A binder at this site on the bacterial cysteine-rich CPXCG protein had two kinds of surface to match: a strongly acidic loop, and strands that mix hydrophobic side chains with polar groups and exposed backbone. The starting binder was a nanobody.

Target sequence: MSDETFDDQDEWRPEDDEAPIVASPGELTPLPYSCAACGEINETQLDLSGGYTQEYVEDCTVCCRPNILTIAVDEESLEVSISNELEYDC

Starting nanobody: QVQLVESGGGLVQAEGSLRLSCLVSGDAYNIHDMGWYRQAPGKQREFVARIDNPGRENYADSVRGRFTISKDNSKKTLYLQMGSLQPEDTAVYYCRLLSLREYWGQGTQVTVSS

Modelled complex:
Amino acid sequence: MSDETFDDQDEWRPEDDEAPIVASPGELTPLPYSCAACGEINETQLDLSGGYTQEYVEDCTVCCRPNILTIAVDEESLEVSISNELEYDC
Amino acid sequence: QVQLVESGGGLVQAEGSLRLSCLVSGDAYNIHDMGWYRQAPGKQREFVARIDNPGRENYADSVRGRFTISKDNSKKTLYLQMGSLQPEDTAVYYCRLLSLREYWGQGTQVTVSS
């Protein structure tokens, strides 16, 4: 009988170790990333119809610096990875 | 469950050095990046450094050349090596891990005396 009580909010939701991000055909998959220049969180929407490997540029919504996003999707599991780098040094 | 615990903060003289550590417990999948942020009293939290999965490093202008971010995947630990510390670097330093969700540590105090 192991009770770890704090308060009754979402703290007791079983947020086990994080699960992989998995894409779904026919749906957009939100992918967070941090801007490589300013560290602010941005989000891109993966459209799997664009392929299992995608590369494109998005401007950070906070500092406007362009980030090159590289997205890879495993063809069998549909697990998604994203990385980014600055298009230009500041 | 994923948790981040910072350590290594303290009081140091100007021009001194400190190394912060951030231990990640639990399993996080699809880690996009990890980073260090800091918040001085009365100011907004500001970006310090990030390192992404391939190992690319990015720094705020105010710390570039003085701080070095690194990670050791086998120990599940993120580091921030801080050199040439100045009183303006005084802040609570927070570790952040970004995956599907954003995870934050509780912070470690760094105080740089002149």

All structures and binding outcomes here were predicted by computer, and none was measured. Residues are numbered sequentially along each chain, without an antibody scheme.

The first variant combined A28->I in CDR1 with Y103->S in CDR3. A28 had grazed target E18, and Y103 had rested against it. In the prediction, the pair seemed to hurt binding severely, and no reliable pose emerged. Losing the ring beside the acidic loop may have mattered, but the two mutations could not be separated.

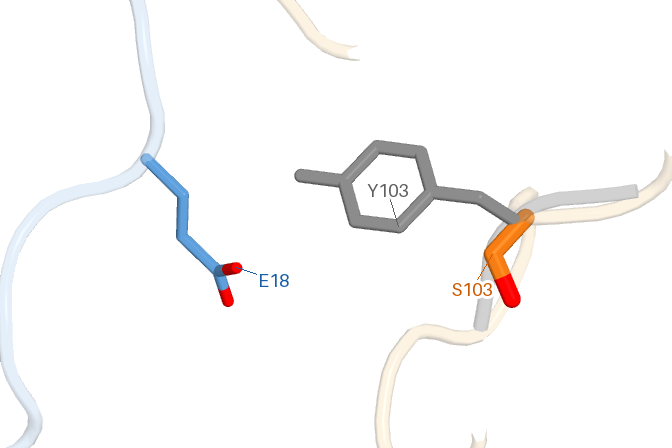
Y103->S near target E18, with the variant laid onto the earlier pose (old side chain gray, new one orange, target residues blue). These views use one predicted model apiece and draw its polar contacts as dashes; the description keeps to bonds found in a majority of the models.

Y29->K replaced a CDR1 tyrosine lying along target E18, A19 and P20. This variant's predicted affinity was about maintained. The lysine kept only the contact with E18, so attraction to the acidic loop may have offset the lost packing.

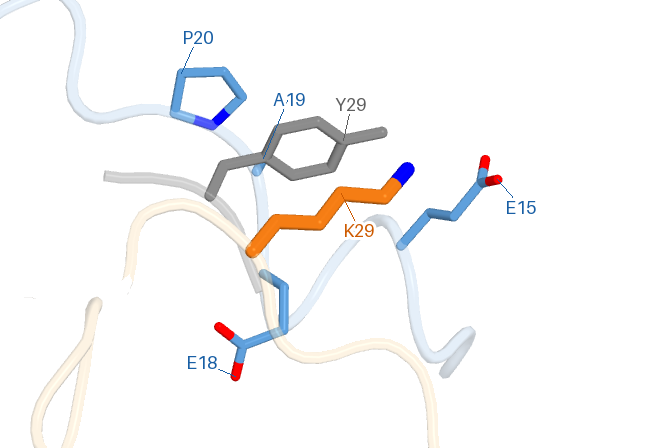
Y29->K beside target E15, E18, A19 and P20.

R101->K changed a CDR3 arginine that just brushed target E18. Compared with the best design so far, still the starting nanobody, the variant showed essentially no change in computed affinity. Lysine made the same faint contact and kept the positive charge, which probably made the two interchangeable.

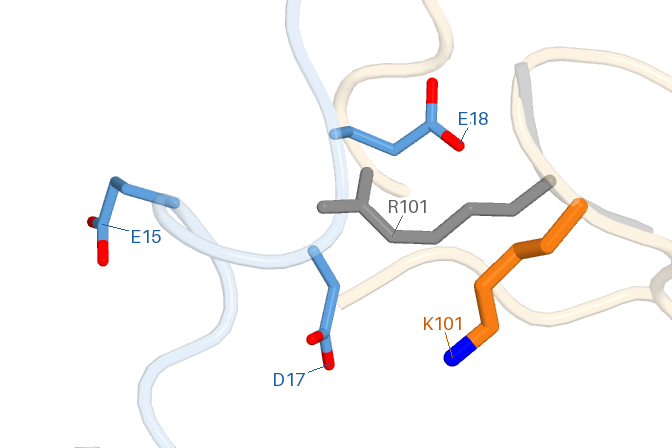
R101->K near target E15, D17 and E18.

D27->F put a ring in place of a CDR1 aspartate at the fringe of target D17 and E18. The modeled complex suggested little change in binding. Phenylalanine stayed equally peripheral, perhaps too far out for either the added surface or the removal of a negative charge to count.

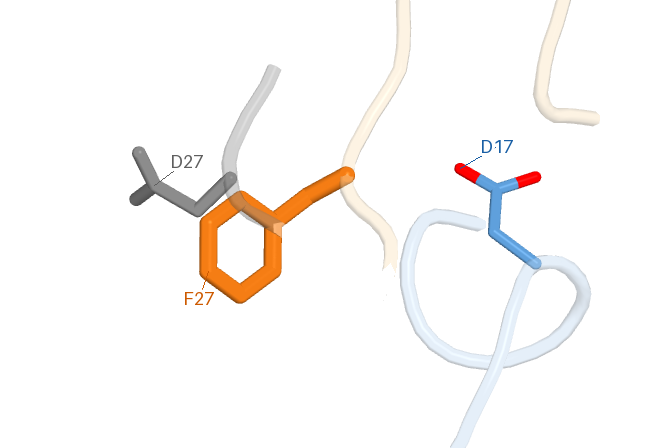
D27->F near target D17.

R50->A in CDR2 came together with Y103->L. R50 had hydrogen-bonded to target S34 and N84 and leaned on A36, while Y103 had met target E18. What the pair did to predicted binding was weaken it greatly, leaving no dependable pose. Alanine cannot bridge two strands as the arginine had, a plausible cause, although the tyrosine was lost too.

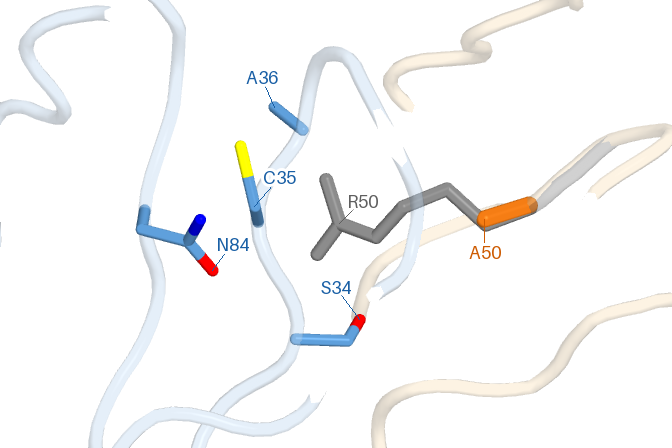
R50->A, with the variant laid onto the earlier pose, among target S34, C35, A36 and N84.

Y29->V was paired with L98->Y in CDR3. Y29 had covered target E18 through P20, and L98 had nestled among target P32, Y33, S34 and I41. Given both mutations, the model expected much diminished binding and could not place the nanobody with confidence. Tyrosine may have been too large or polar for the leucine's niche, but the valine could also have contributed.

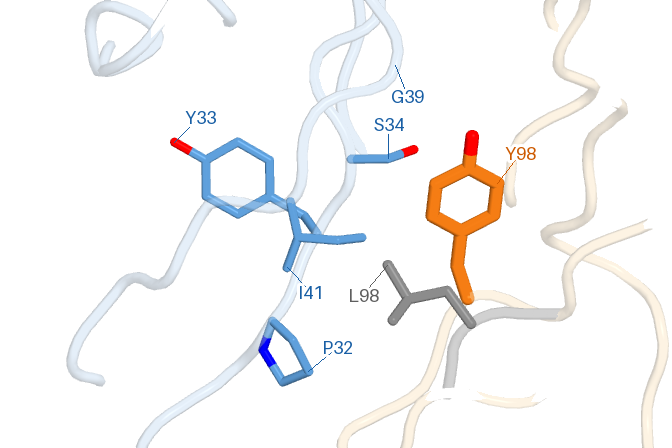
L98->Y, with the variant laid onto the earlier pose, among target P32, Y33, S34, G39 and I41.

H32->N altered a CDR1 histidine that sat against target I82. The mutation seemed not to matter for predicted binding. Asparagine touched target Y33 and hydrogen-bonded to target N84 and the I82 backbone. Polar groups must shed water to form such bonds, which may explain why the extra contacts brought no gain.

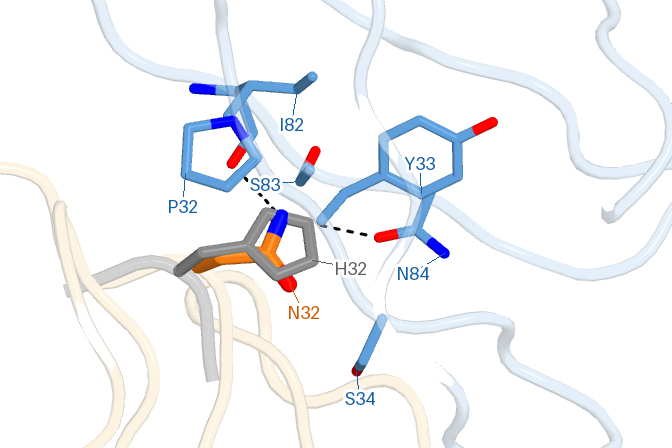
H32->N among target P32, Y33, S34, I82, S83 and N84.

D33->Q lengthened and neutralized a CDR1 residue that had hydrogen-bonded to target S34. The variant's computed affinity decreased sharply, and its pose was uncertain. The position probably needed the aspartate's short reach, its charge, or both.

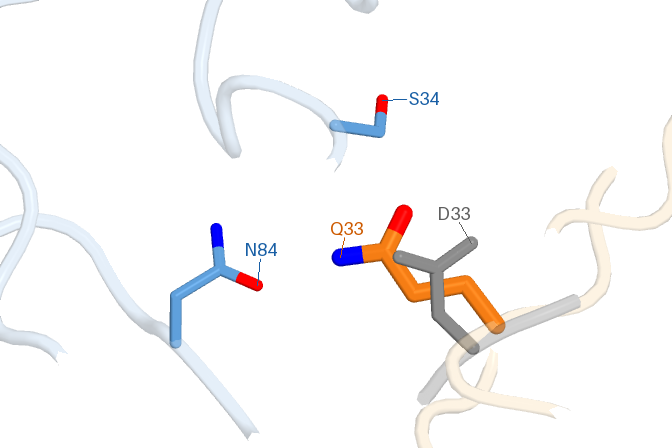
D33->Q near target S34 and N84.

L100->I, again made on the starting design, moved the branch point of a CDR3 side chain that touched target I21. Compared with that design, the variant showed a gain in predicted affinity and became the best design so far. Isoleucine reached target E18 as well as I21. Binder V2 also met target E18, binder Y29 gained a backbone hydrogen bond to it, and binder R101 bonded to the target E15 backbone, though binder N30 lost its packing against I21. The new shape may have seated the acidic loop more snugly.

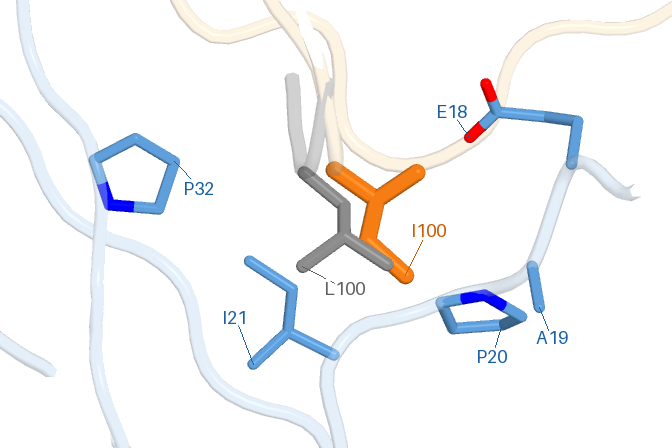
L100->I among target E18, A19, P20, I21 and P32.

With I100 carried forward, N58->F enlarged a CDR2 residue resting on target A36. The modeling suggested much looser binding and gave no trustworthy pose. There may have been too little room for a ring beside the target strand.

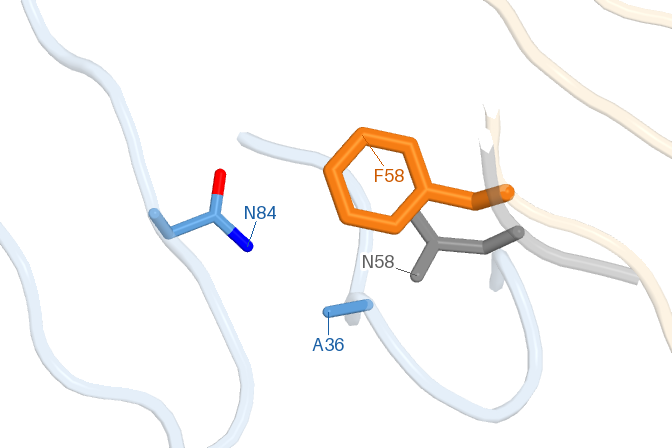
N58->F near target A36 and N84.

D52->N and P54->R were made together in CDR2. D52 had only skimmed target N84, and P54 had no consistent target contact in the best design so far. Their predicted effect was to strengthen binding greatly, and both were kept. N52 hydrogen-bonded to the target N84 backbone, and R54 lay against target T70 and S83. Binder R50 traded its bond to target S34 for one to the N84 backbone, and binder N53 gained one to the target I82 backbone. Better pairing with this strand and a more positive charge facing an acidic target were likely reasons, though neither mutation was tested alone.

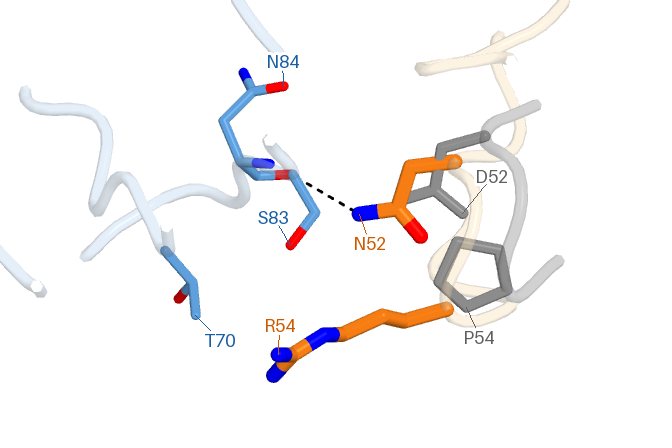
D52->N and P54->R beside target T70, S83 and N84.

N53->W replaced the CDR2 asparagine that now bonded to the target I82 backbone. Given this mutation, the model expected binding far below that of the best design so far. Yet tryptophan kept the bond and added packing against target S81 and S83. Elsewhere, binder N30 and H32 gained contacts, while binder Y103 came off target E18. These changes did not readily explain so large a loss.

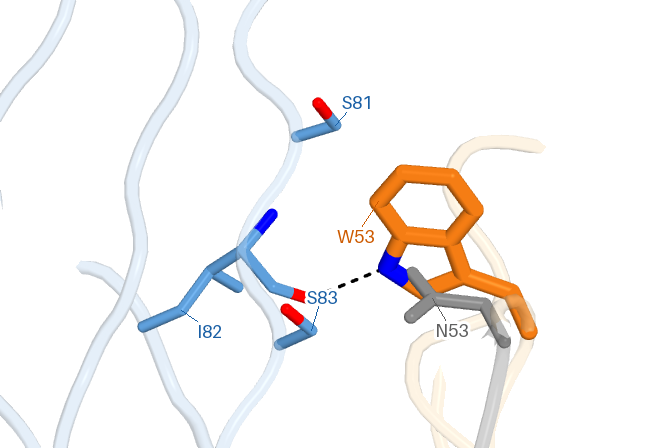
N53->W beside target S81, I82 and S83.

N53->F, at the same backbone-binding position, was combined with E102->W in CDR3, where the glutamate had lain against target I41. Together they seemed to hurt predicted binding badly. F53 touched target S83 without the backbone bond, and W102 stayed on target I41. The pose shifted: binder D33 engaged target S83 and N84, while binder Y29 lost target E18 and A19. Either bulky ring could have displaced the nanobody from that part of the loop.

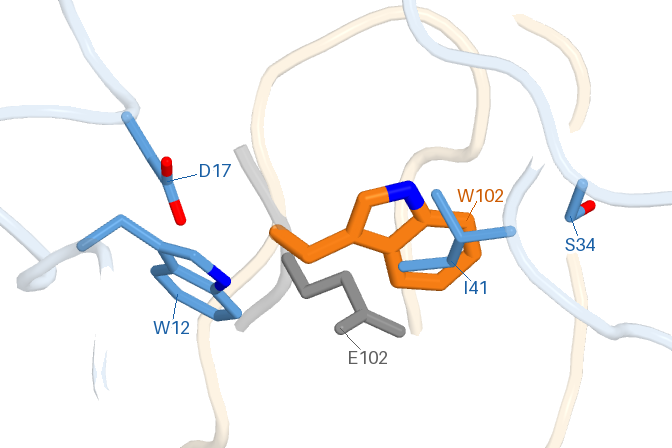
E102->W among target W12, D17, S34 and I41.

L98->F changed the leucine then in contact with target P32, Y33 and I41. The variant's predicted affinity decreased. Phenylalanine kept those neighbors and added target S34, and binder R96 gained a bond to the target G39 backbone, but binder D33 lost its bond to S34. A ring here may have crowded that polar contact, consistent with the earlier variant containing L98->Y.

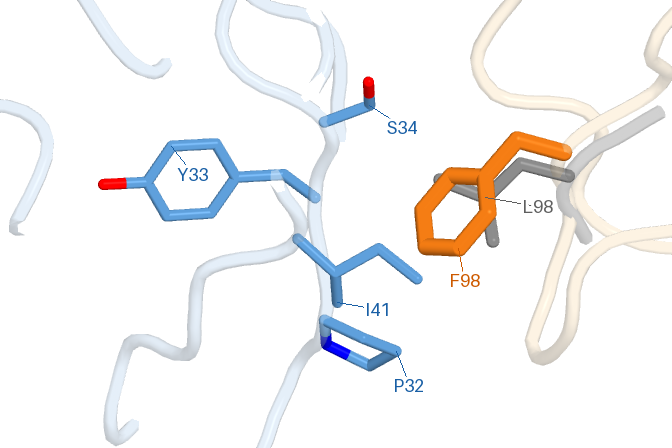
L98->F among target P32, Y33, S34 and I41.

R56->S removed a CDR2 arginine that formed salt bridges with target E85 and D89. Against the best design so far, the variant showed a large loss of computed affinity and had no reliable pose. A short, neutral serine presumably could not complement this acidic patch.

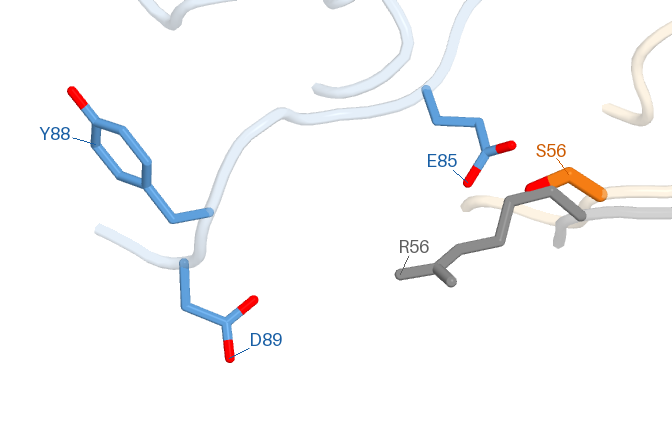
R56->S near target E85, Y88 and D89.

R56->K exchanged the same salt-bridging arginine for lysine. The modeled complex suggested roughly unchanged binding, and arginine was retained. Lysine hardly reached target E85, so a long, positive side chain near the patch probably mattered more than the particular salt bridges.

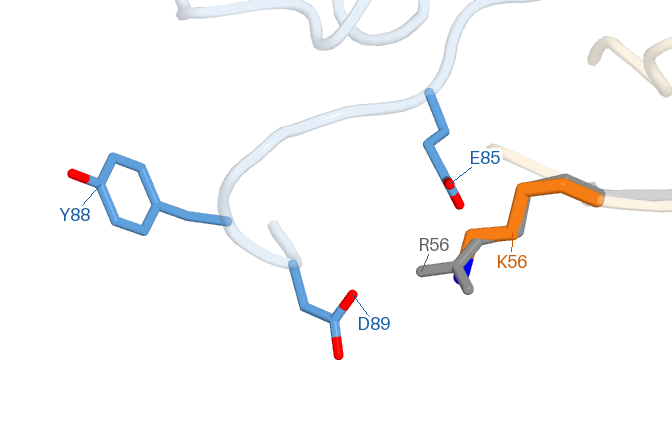
R56->K near target E85, Y88 and D89.

H32->V replaced the CDR1 histidine, which by then touched target P32 and I82 and hydrogen-bonded to the P32 backbone. What the mutation did to predicted binding was strengthen it, and it was kept. Valine gave up the hydrogen bond and settled against target Y33 and I82. Since polar asparagine had made no difference earlier, a compact nonpolar side chain seemed the better match for these hydrophobic neighbors.

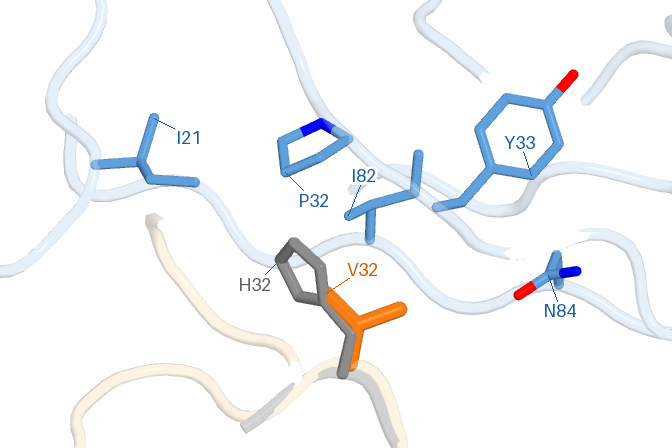
H32->V among target I21, P32, Y33, I82 and N84.

The best design overall carried H32->V, D52->N, P54->R and L100->I. It was predicted to bind far better than the starting nanobody, with a confidently modeled interface.

Final sequence: QVQLVESGGGLVQAEGSLRLSCLVSGDAYNIVDMGWYRQAPGKQREFVARINNRGRENYADSVRGRFTISKDNSKKTLYLQMGSLQPEDTAVYYCRLLSIREYWGQGTQVTVSS

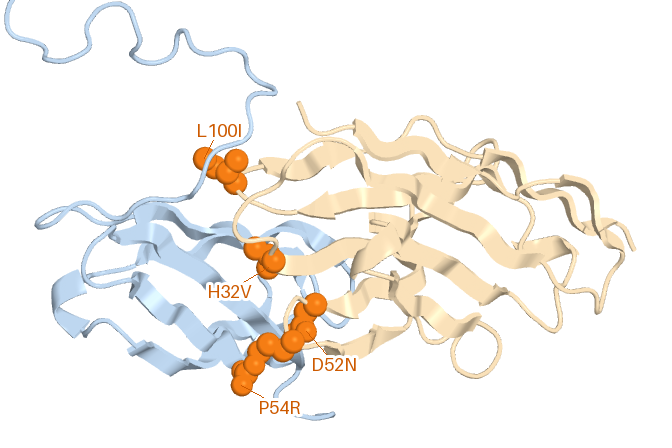
The whole final complex, with the target pale blue, the binder pale orange and the side chains that differ from the start as orange spheres.

For this target, the predictions favored branched aliphatic side chains at the hydrophobic contacts: binder V32 against target Y33 and I82, binder L98 against target P32, Y33 and I41, and binder I100 against target E18, A19 and I21. Beside these, they favored a short acid at binder position 33 for target S34, and a polar, positive CDR2. There, binder R50, N52 and N53 bonded to the target strand from I82 to N84, binder R54 reached target T70, and either arginine or lysine served at position 56 near target E85. N52 and R54 were supported only as a pair. Framework Y37 and F47 covered target A37 through G39 but were never varied.

The predictions tolerated the single changes at binder positions 27, 29 and 101, near the acidic loop. They disfavored aromatic rings at binder positions 53, 58 and 98, glutamine at 33 and serine at 56. Both variants lacking binder Y103 also fared poorly, though each carried a second mutation. Overall, fit and charge appeared to count for more in the predictions than added bulk or extra contacts.